The target is a Por secretion system C-terminal sorting domain-containing protein from Bacillota.

Target sequence: MITAFSELNKEPAVEVTVNGMKMDITATPVAGTSIKTIEVLKDGASLKKVNYKSSYSYTANSAGVYTVKVTSSNKDVTTKEVTIE

Starting nanobody, numbered sequentially along the chain: QVQLQESGGGLVQAGGSLRLSCAASGTTFSLYNWGWYRQAPGKQREWVAGISSTGKTRYADFVKGRFTISRDNAKNTVFLQMNSLKPEDTAVYYCNRRSTGRGTYNDPWGKGTQVTVSS

The predicted pose of the binder on its target:
Amino acid sequence: MITAFSELNKEPAVEVTVNGMKMDITATPVAGTSIKTIEVLKDGASLKKVNYKSSYSYTANSAGVYTVKVTSSNKDVTTKEVTIE
Amino acid sequence: QVQLQESGGGLVQAGGSLRLSCAASGTTFSLYNWGWYRQAPGKQREWVAGISSTGKTRYADFVKGRFTISRDNAKNTVFLQMNSLKPEDTAVYYCNRRSTGRGTYNDPWGKGTQVTVSS
Repeated sequence: MITAFSELNKEPAVEVTVNGMKMDITATPVAGTSIKTIEVLKDGASLKKVNYKSSYSYTANSAGVYTVKVTSSNKDVTTKEVTIE
Repeated sequence: QVQLQESGGGLVQAGGSLRLSCAASGTTFSLYNWGWYRQAPGKQREWVAGISSTGKTRYADFVKGRFTISRDNAKNTVFLQMNSLKPEDTAVYYCNRRSTGRGTYNDPWGKGTQVTVSS
């Protein structure tokens, strides 16, 4: 049992729920920070970037692997790959 | 499929320095966070350092300012500058994509690069 713990990762938590071509993105900031951007990308190309939102719904035009990139106010970043079938 | 090639390890005396490199392919390197990990014989692989796509760096407590992670997006490469090396830093060092501090993207690990620090 660890009795004291060094600070763990402080990147925002990201949940993505996929229904068909739609991805519902929810970002939970770490205390003392806020969500600066949510960005959806495919093949390295930015498809959509929204500012100052902790949730966003994106509807894809095509099947494939997308990346959701969430940037916190303290510049931490969480990325998550999302497959659209 | 992400492919990773670590290099730059070797045998060095305590107090010495090494610079590790990790070339990545099969992904859009600049998009992701990257991390260095290490594994000594009989121990679990442990996180050493991370660098985000925005350039923010974080380090495990045992680093204590001795290591610096950096990245070169044009070369699809992440680096670990290791100074003031100690015998306890002896391990195989690996790079991988870093998700949210919840581990990696389950990408295959590379072969790693052996770092051996003698007293």

Every structure and outcome here comes from computational prediction, not from laboratory measurement.

## Trial 1: R102W and Y105T

In the binder's CDR3, R102 grazes the target's A13, while Y105 hydrogen-bonds to target T79 and lies against T79 and E81. With both replaced, predicted affinity is about level, and the starting design remains the template, the best so far on which each trial builds. W102 rests on the target's P12 and A13, but T105 has no lasting contact and binder Y32 loses target T67. Gain and loss may cancel.

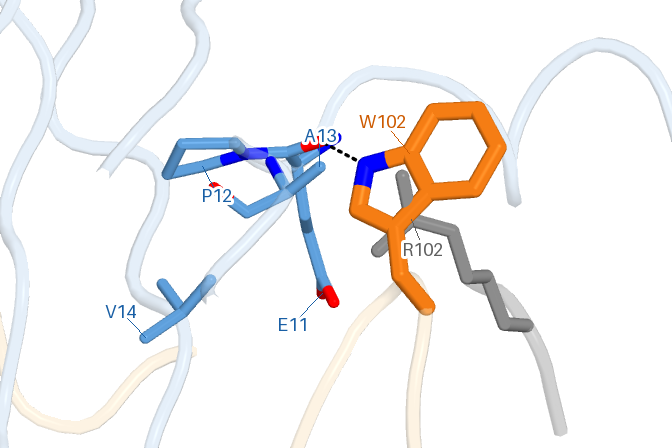
R102W near target E11, P12, A13 and V14, with the old binder laid onto the new pose (old side chain gray, new orange, target blue). The close-ups each come from a single predicted structure, whose polar contacts are dashed; some don't hold up in repeat predictions, and the text doesn't count them.

## Trial 2: Y32S

Y32, in CDR1, hydrogen-bonds to the target's T67 and E81 and leans on T67 and T79. Serine is predicted to impair binding and is not kept. The variant cannot be placed reliably, perhaps because serine retains a hydroxyl but lacks tyrosine's ring and reach.

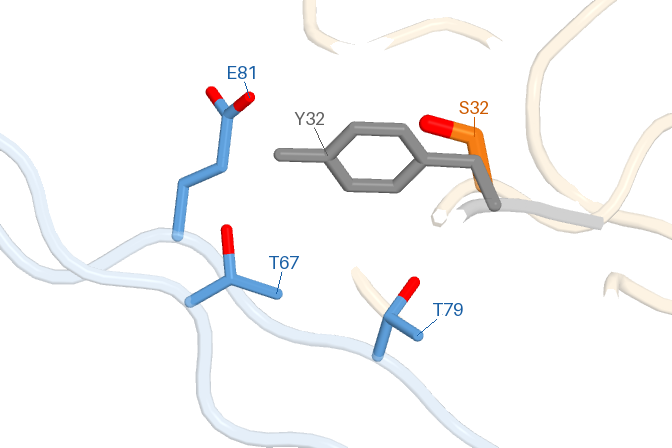
Y32S with target T67, T79 and E81.

## Trial 3: S52Y, T100R and N106D

S52 in CDR2 touches the target's V77. In CDR3, T100 touches target T78 and N106 has no steady partner. Predicted affinity rises sharply, and this variant becomes the template.

The binder shifts, and Y52 hydrogen-bonds to the target's E11. R100 lies along target N9, E11 and A13, bonding to the backbone of E11 and V14, while D106 makes no lasting contact. A better grip around E11 is a plausible cause, though no single replacement can take the credit.

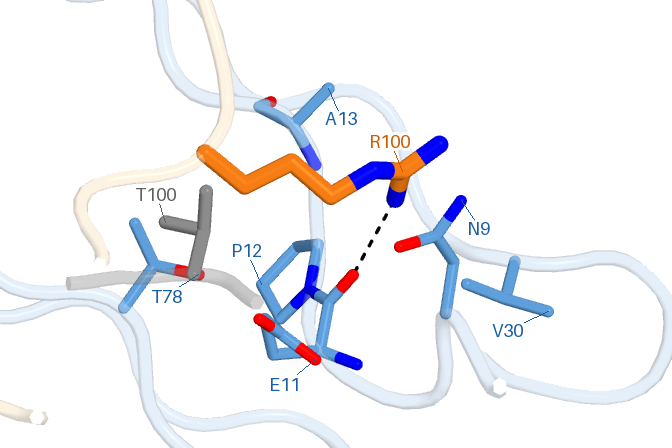
T100R with target N9, E11, P12, A13, V30 and T78.

## Trial 4: Y32R, N33D and G103I

Y32 contacts the target's T67, T79 and E81, and its CDR1 neighbor N33 hydrogen-bonds to the backbone of target V77. G103 in CDR3 only brushes target V16 and K80. The predicted effect is strongly negative, so the template stands. No trustworthy pose emerges. Losing the tyrosine again is one suspect, and aspartate also lacks asparagine's side-chain hydrogen-bond donor.

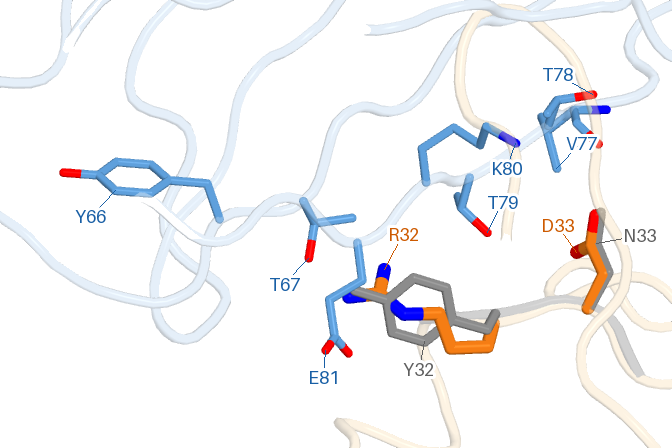
Y32R and N33D, laid onto the earlier design's pose, with target Y66, T67 and V77 through E81.

## Trial 5: T27H, L31H and R100H

In CDR1, T27 skims the target's E81, while L31 touches target T67 and bonds through its backbone to T79. R100 runs along the target's N9 to V14 stretch. The modelled interface deteriorates, and the histidines are dropped.

In a shifted pose, H27 has no stable partner, H31 meets target L41 and G44, and H100 touches target T78. Binder S99 also loses its bonds to target T79 and K80. These changes cannot be weighed separately.

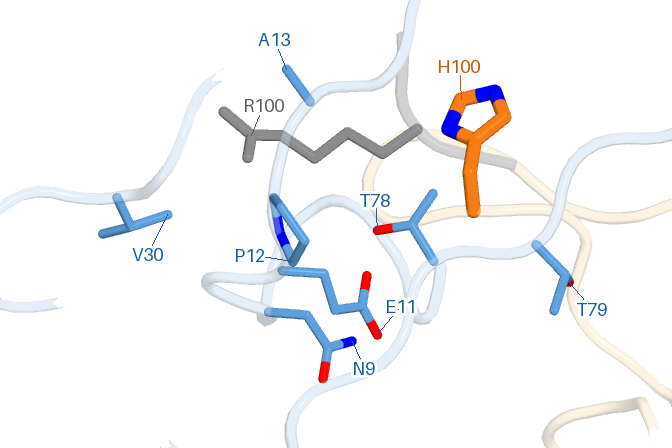
R100H with target N9, E11, P12, A13, V30, T78 and T79.

## Trial 6: L31I and S99T

L31 sits against the target's T67, and S99 in CDR3 hydrogen-bonds to target T79 and K80. The pair of replacements is predicted to improve binding and enters the template.

The pose adjusts, bringing I31 against the target's L41 and leaving T99 only lightly on T79. Binder T28, Y52 and T54 gain contacts with target G44, V77 and K75, respectively. Better overall seating may outweigh the lost bonds, with isoleucine suiting the nonpolar L41.

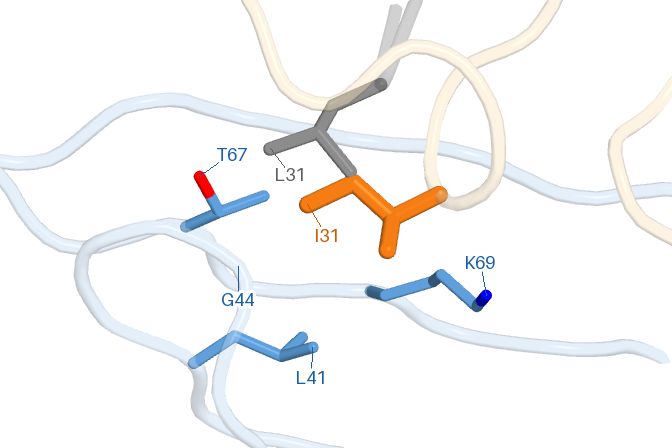
L31I with target L41, G44, T67 and K69.

## Trial 7: Y52H

Y52 hydrogen-bonds to the target's E11 and lies against E11, D76 and V77. With histidine, predicted affinity falls, so tyrosine stays. H52 keeps those partners and even adds hydrogen bonds to target D76 and V77. However, the binder moves and its R100 loses a salt bridge to E11. The shorter ring may reach its partners only by changing the pose.

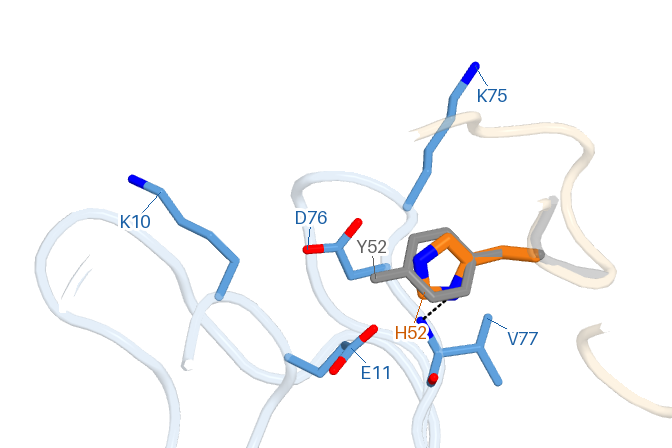
Y52H with target K10, E11, K75, D76 and V77.

## Trial 8: N33Q, S53N and R100Q

N33 bonds to the backbone of the target's V77, S53 in CDR2 bonds to target K69, and R100 pairs with target E11. The modelled interface deteriorates badly, and none of the replacements is kept.

Q33 and the Q100 backbone both bond to target T79, but N53 loses the K69 bond. The binder repositions, bringing framework residues Q44 and R45 against the target's N-terminus. The new bonds apparently cannot compensate for this different seating.

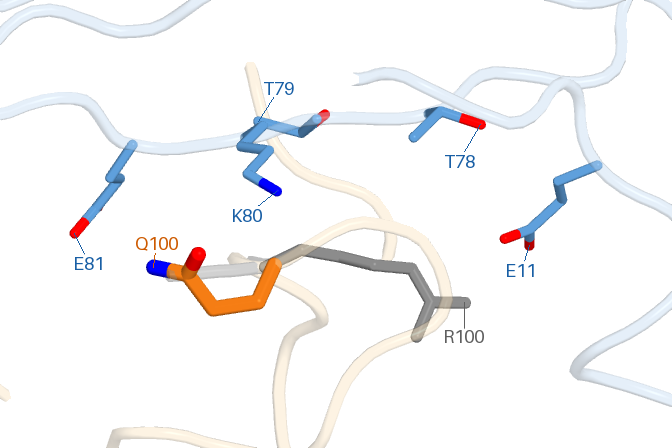
R100Q with target E11 and T78 through E81.

## Trial 9: R97F

R97, in CDR3, forms a salt bridge with the target's E81. Phenylalanine has a negative predicted effect and is set aside. F97 finds no steady partner, the pose shifts, and binder Y32 loses its bond to target T67. An uncharged ring probably cannot substitute for a positive charge facing glutamate.

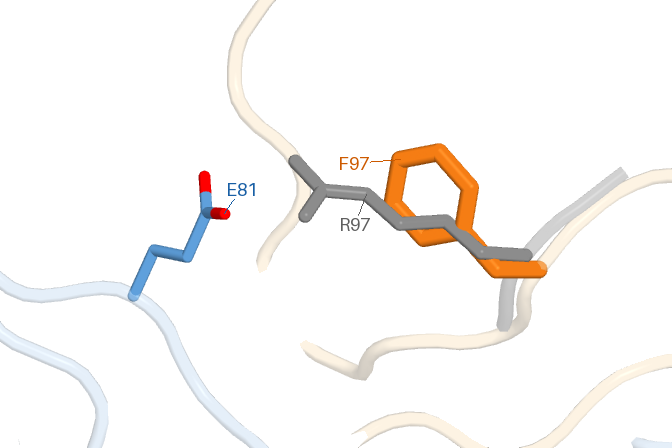
R97F with target E81.

## Trial 10: I31Y

I31 rests against the target's L41. Predicted affinity falls steeply with tyrosine, and isoleucine is retained. Y31 touches target L41, G44 and T67 and bonds to the backbone of G44 and A45. Yet the binder is displaced, its T28 losing target G44 and its T54 losing target K75. The bulky ring seems to gain local contacts at the expense of the wider fit.

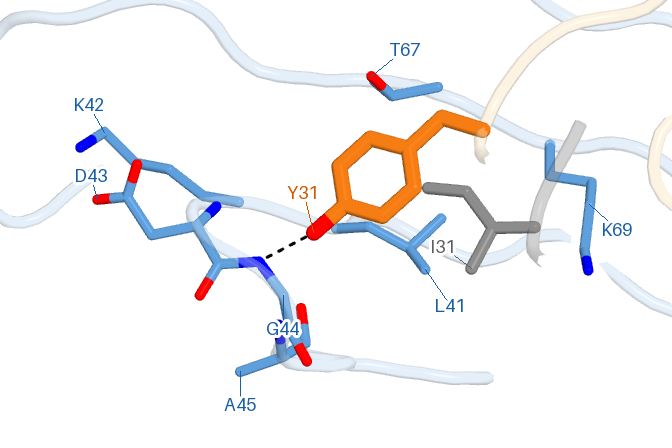
I31Y with target L41 through A45, T67 and K69.

## Trial 11: Y52L

Y52 spans the target's E11, D76 and V77. Leucine is predicted to impair binding severely, leaving the template unchanged. L52 touches only D76 and cannot hydrogen-bond to E11 through its side chain. Since histidine costs less, a polar ring probably suits this acidic spot better than a purely nonpolar group.

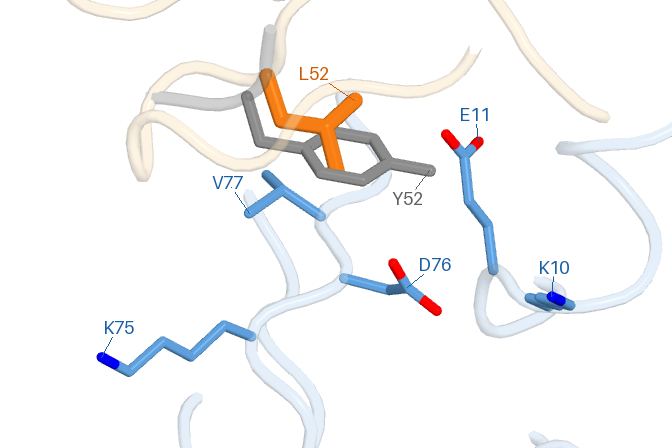
Y52L with target K10, E11, K75, D76 and V77.

## Trial 12: Y32R, Y52G and R98K

Y32 engages the target's T67, T79 and E81, Y52 engages its E11, D76 and V77, and R98 in CDR3 forms a salt bridge with E11. The predicted effect is heavily negative, and the variant is discarded. Its placement is too uncertain to read contacts from. Removing both tyrosines could suffice to explain this, so little is learned about lysine at 98.

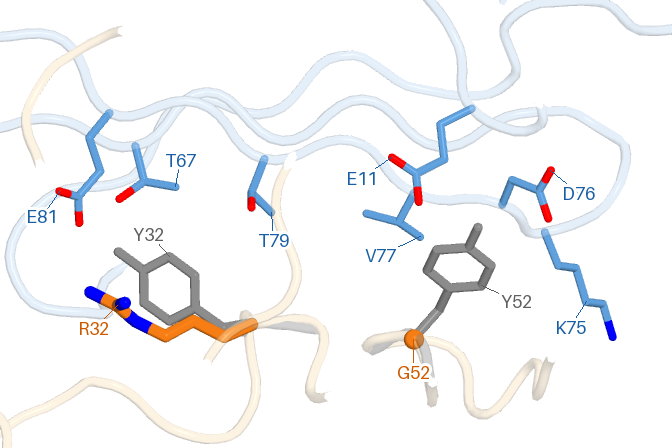
Y32R and Y52G, laid onto the earlier design's pose, with target E11, T67, K75, D76, V77, T79 and E81.

## Trial 13: R100G

R100 forms a salt bridge with the target's E11. With glycine, the modelled interface improves, giving a new template.

G100 hardly reaches target E11 and V77, but its surroundings gain. Binder T99 and Y105 bond to the backbone of target T79, and binder N33 settles against V77. Glycine's small size and flexibility may let CDR3 lie closer to the target strand, while the binder's Y52 and R98 still hold E11.

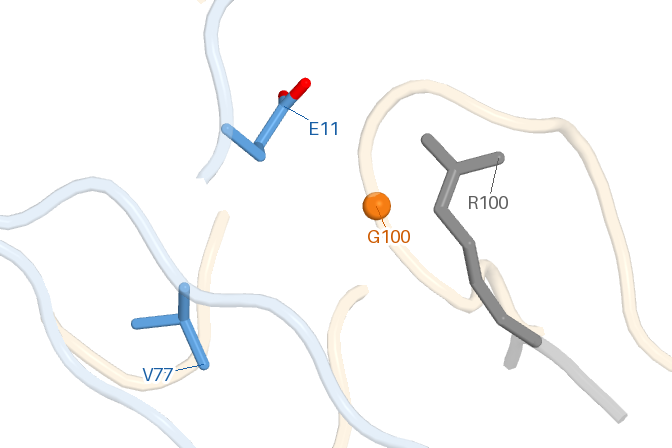
R100G with target E11 and V77, the old binder laid onto the new pose.

## Trial 14: Y52L, T54S and G100T

Y52 bonds to the target's E11, T54 in CDR2 bonds to target K75 and touches V77, and G100 sits lightly by E11 and V77. Predicted affinity falls a long way, so the template is retained.

L52 again touches only target D76, S54 keeps K75 but loses V77, and T100 grazes target L8 and E11. Binder T99 loses its backbone bond to target T79. Y52L is already very costly alone, so the other replacements' share is unclear.

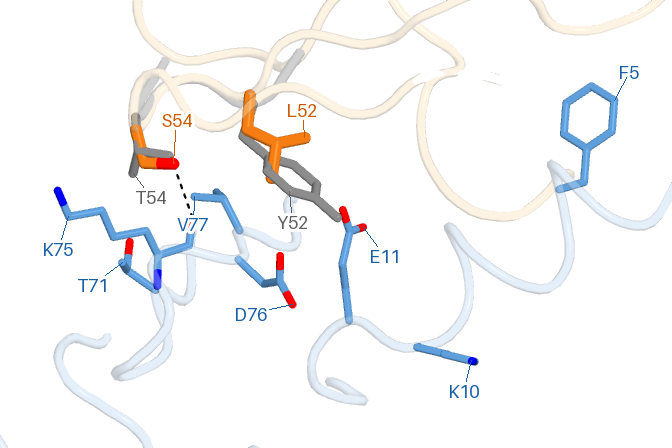
Y52L and T54S with target F5, K10, E11, T71, K75, D76 and V77.

## Trial 15: Y32T

Y32 bridges the target's T67 and E81 while lying against T79. Threonine is predicted to impair binding greatly and is not adopted. T32 holds no lasting contact. As with serine, a hydroxyl on a short side chain seems unable to span this surface.

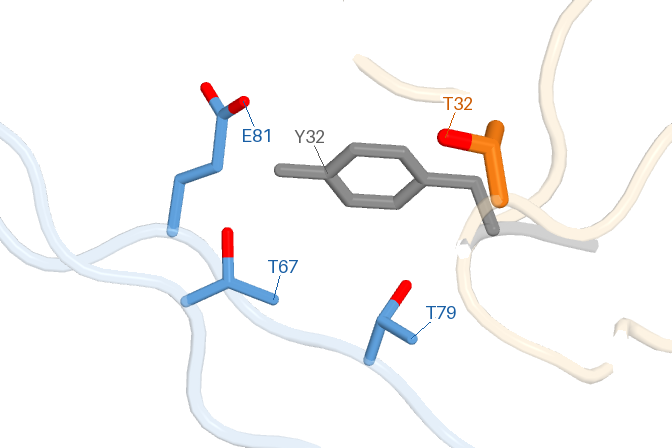
Y32T with target T67, T79 and E81.

## Trial 16: Y52S and Y105E

Y52 covers the target's E11, D76 and V77, while Y105 bonds to target T79 and K80 and lies against E81. The predicted effect is negative, and both tyrosines stay. S52 touches only V77, and E105 has no steady partner, possibly being repelled by E81. The loss is milder than with Y52L alone, a difference the contacts do not clearly explain.

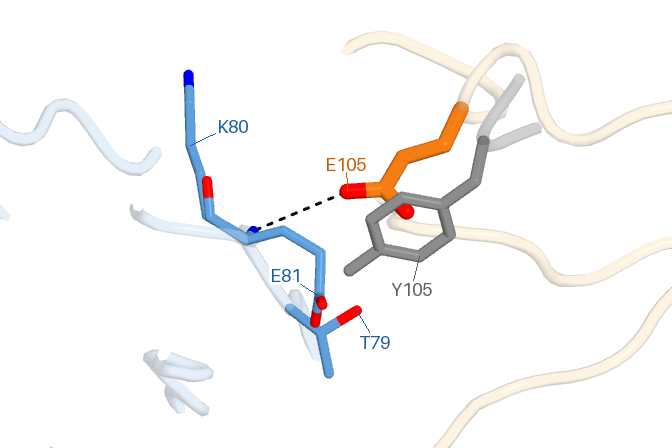
Y105E with target T79, K80 and E81.

## What this target wants

The best design is the template from trial 13, carrying L31I, S52Y, S99T, T100G and N106D. Its interface is confidently modelled, and its predicted affinity is far above that of the start.

Final sequence: QVQLQESGGGLVQAGGSLRLSCAASGTTFSIYNWGWYRQAPGKQREWVAGIYSTGKTRYADFVKGRFTISRDNAKNTVFLQMNSLKPEDTAVYYCNRRTGGRGTYDDPWGKGTQVTVSS

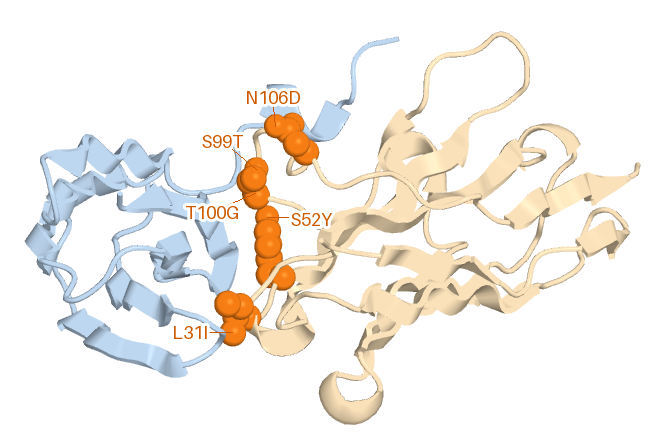
The whole final complex, with the target pale blue, the binder pale orange and side chains that differ from the start as orange spheres.

The predictions favor tyrosines at binder positions 32 and 52. Y32 spans the target's T67, T79 and E81, and Y52 links its E11 to D76 and V77. Every variant that removes either from the template fares worse. Y105 also lies along the target's T79 to E81, but it is never replaced alone, so its importance is less certain.

Positive side chains face the target's acids: R97 at E81, R98 at E11, and K56 and R58 at D76. Only R97 is tested alone among these. Binder N33, T54 and T99 add hydrogen bonds to the target's backbone at V77, K75 and T79.

Elsewhere, the predictions favor compactness, with isoleucine at 31 against target L41 and glycine over arginine at 100. They disfavor short side chains at 32, a purely nonpolar one at 52, a bulky ring at 31 and loss of the charge at 97. Extra hydrogen bonds or salt bridges do not guarantee a predicted gain, because the fit of the rest of the binder can matter more.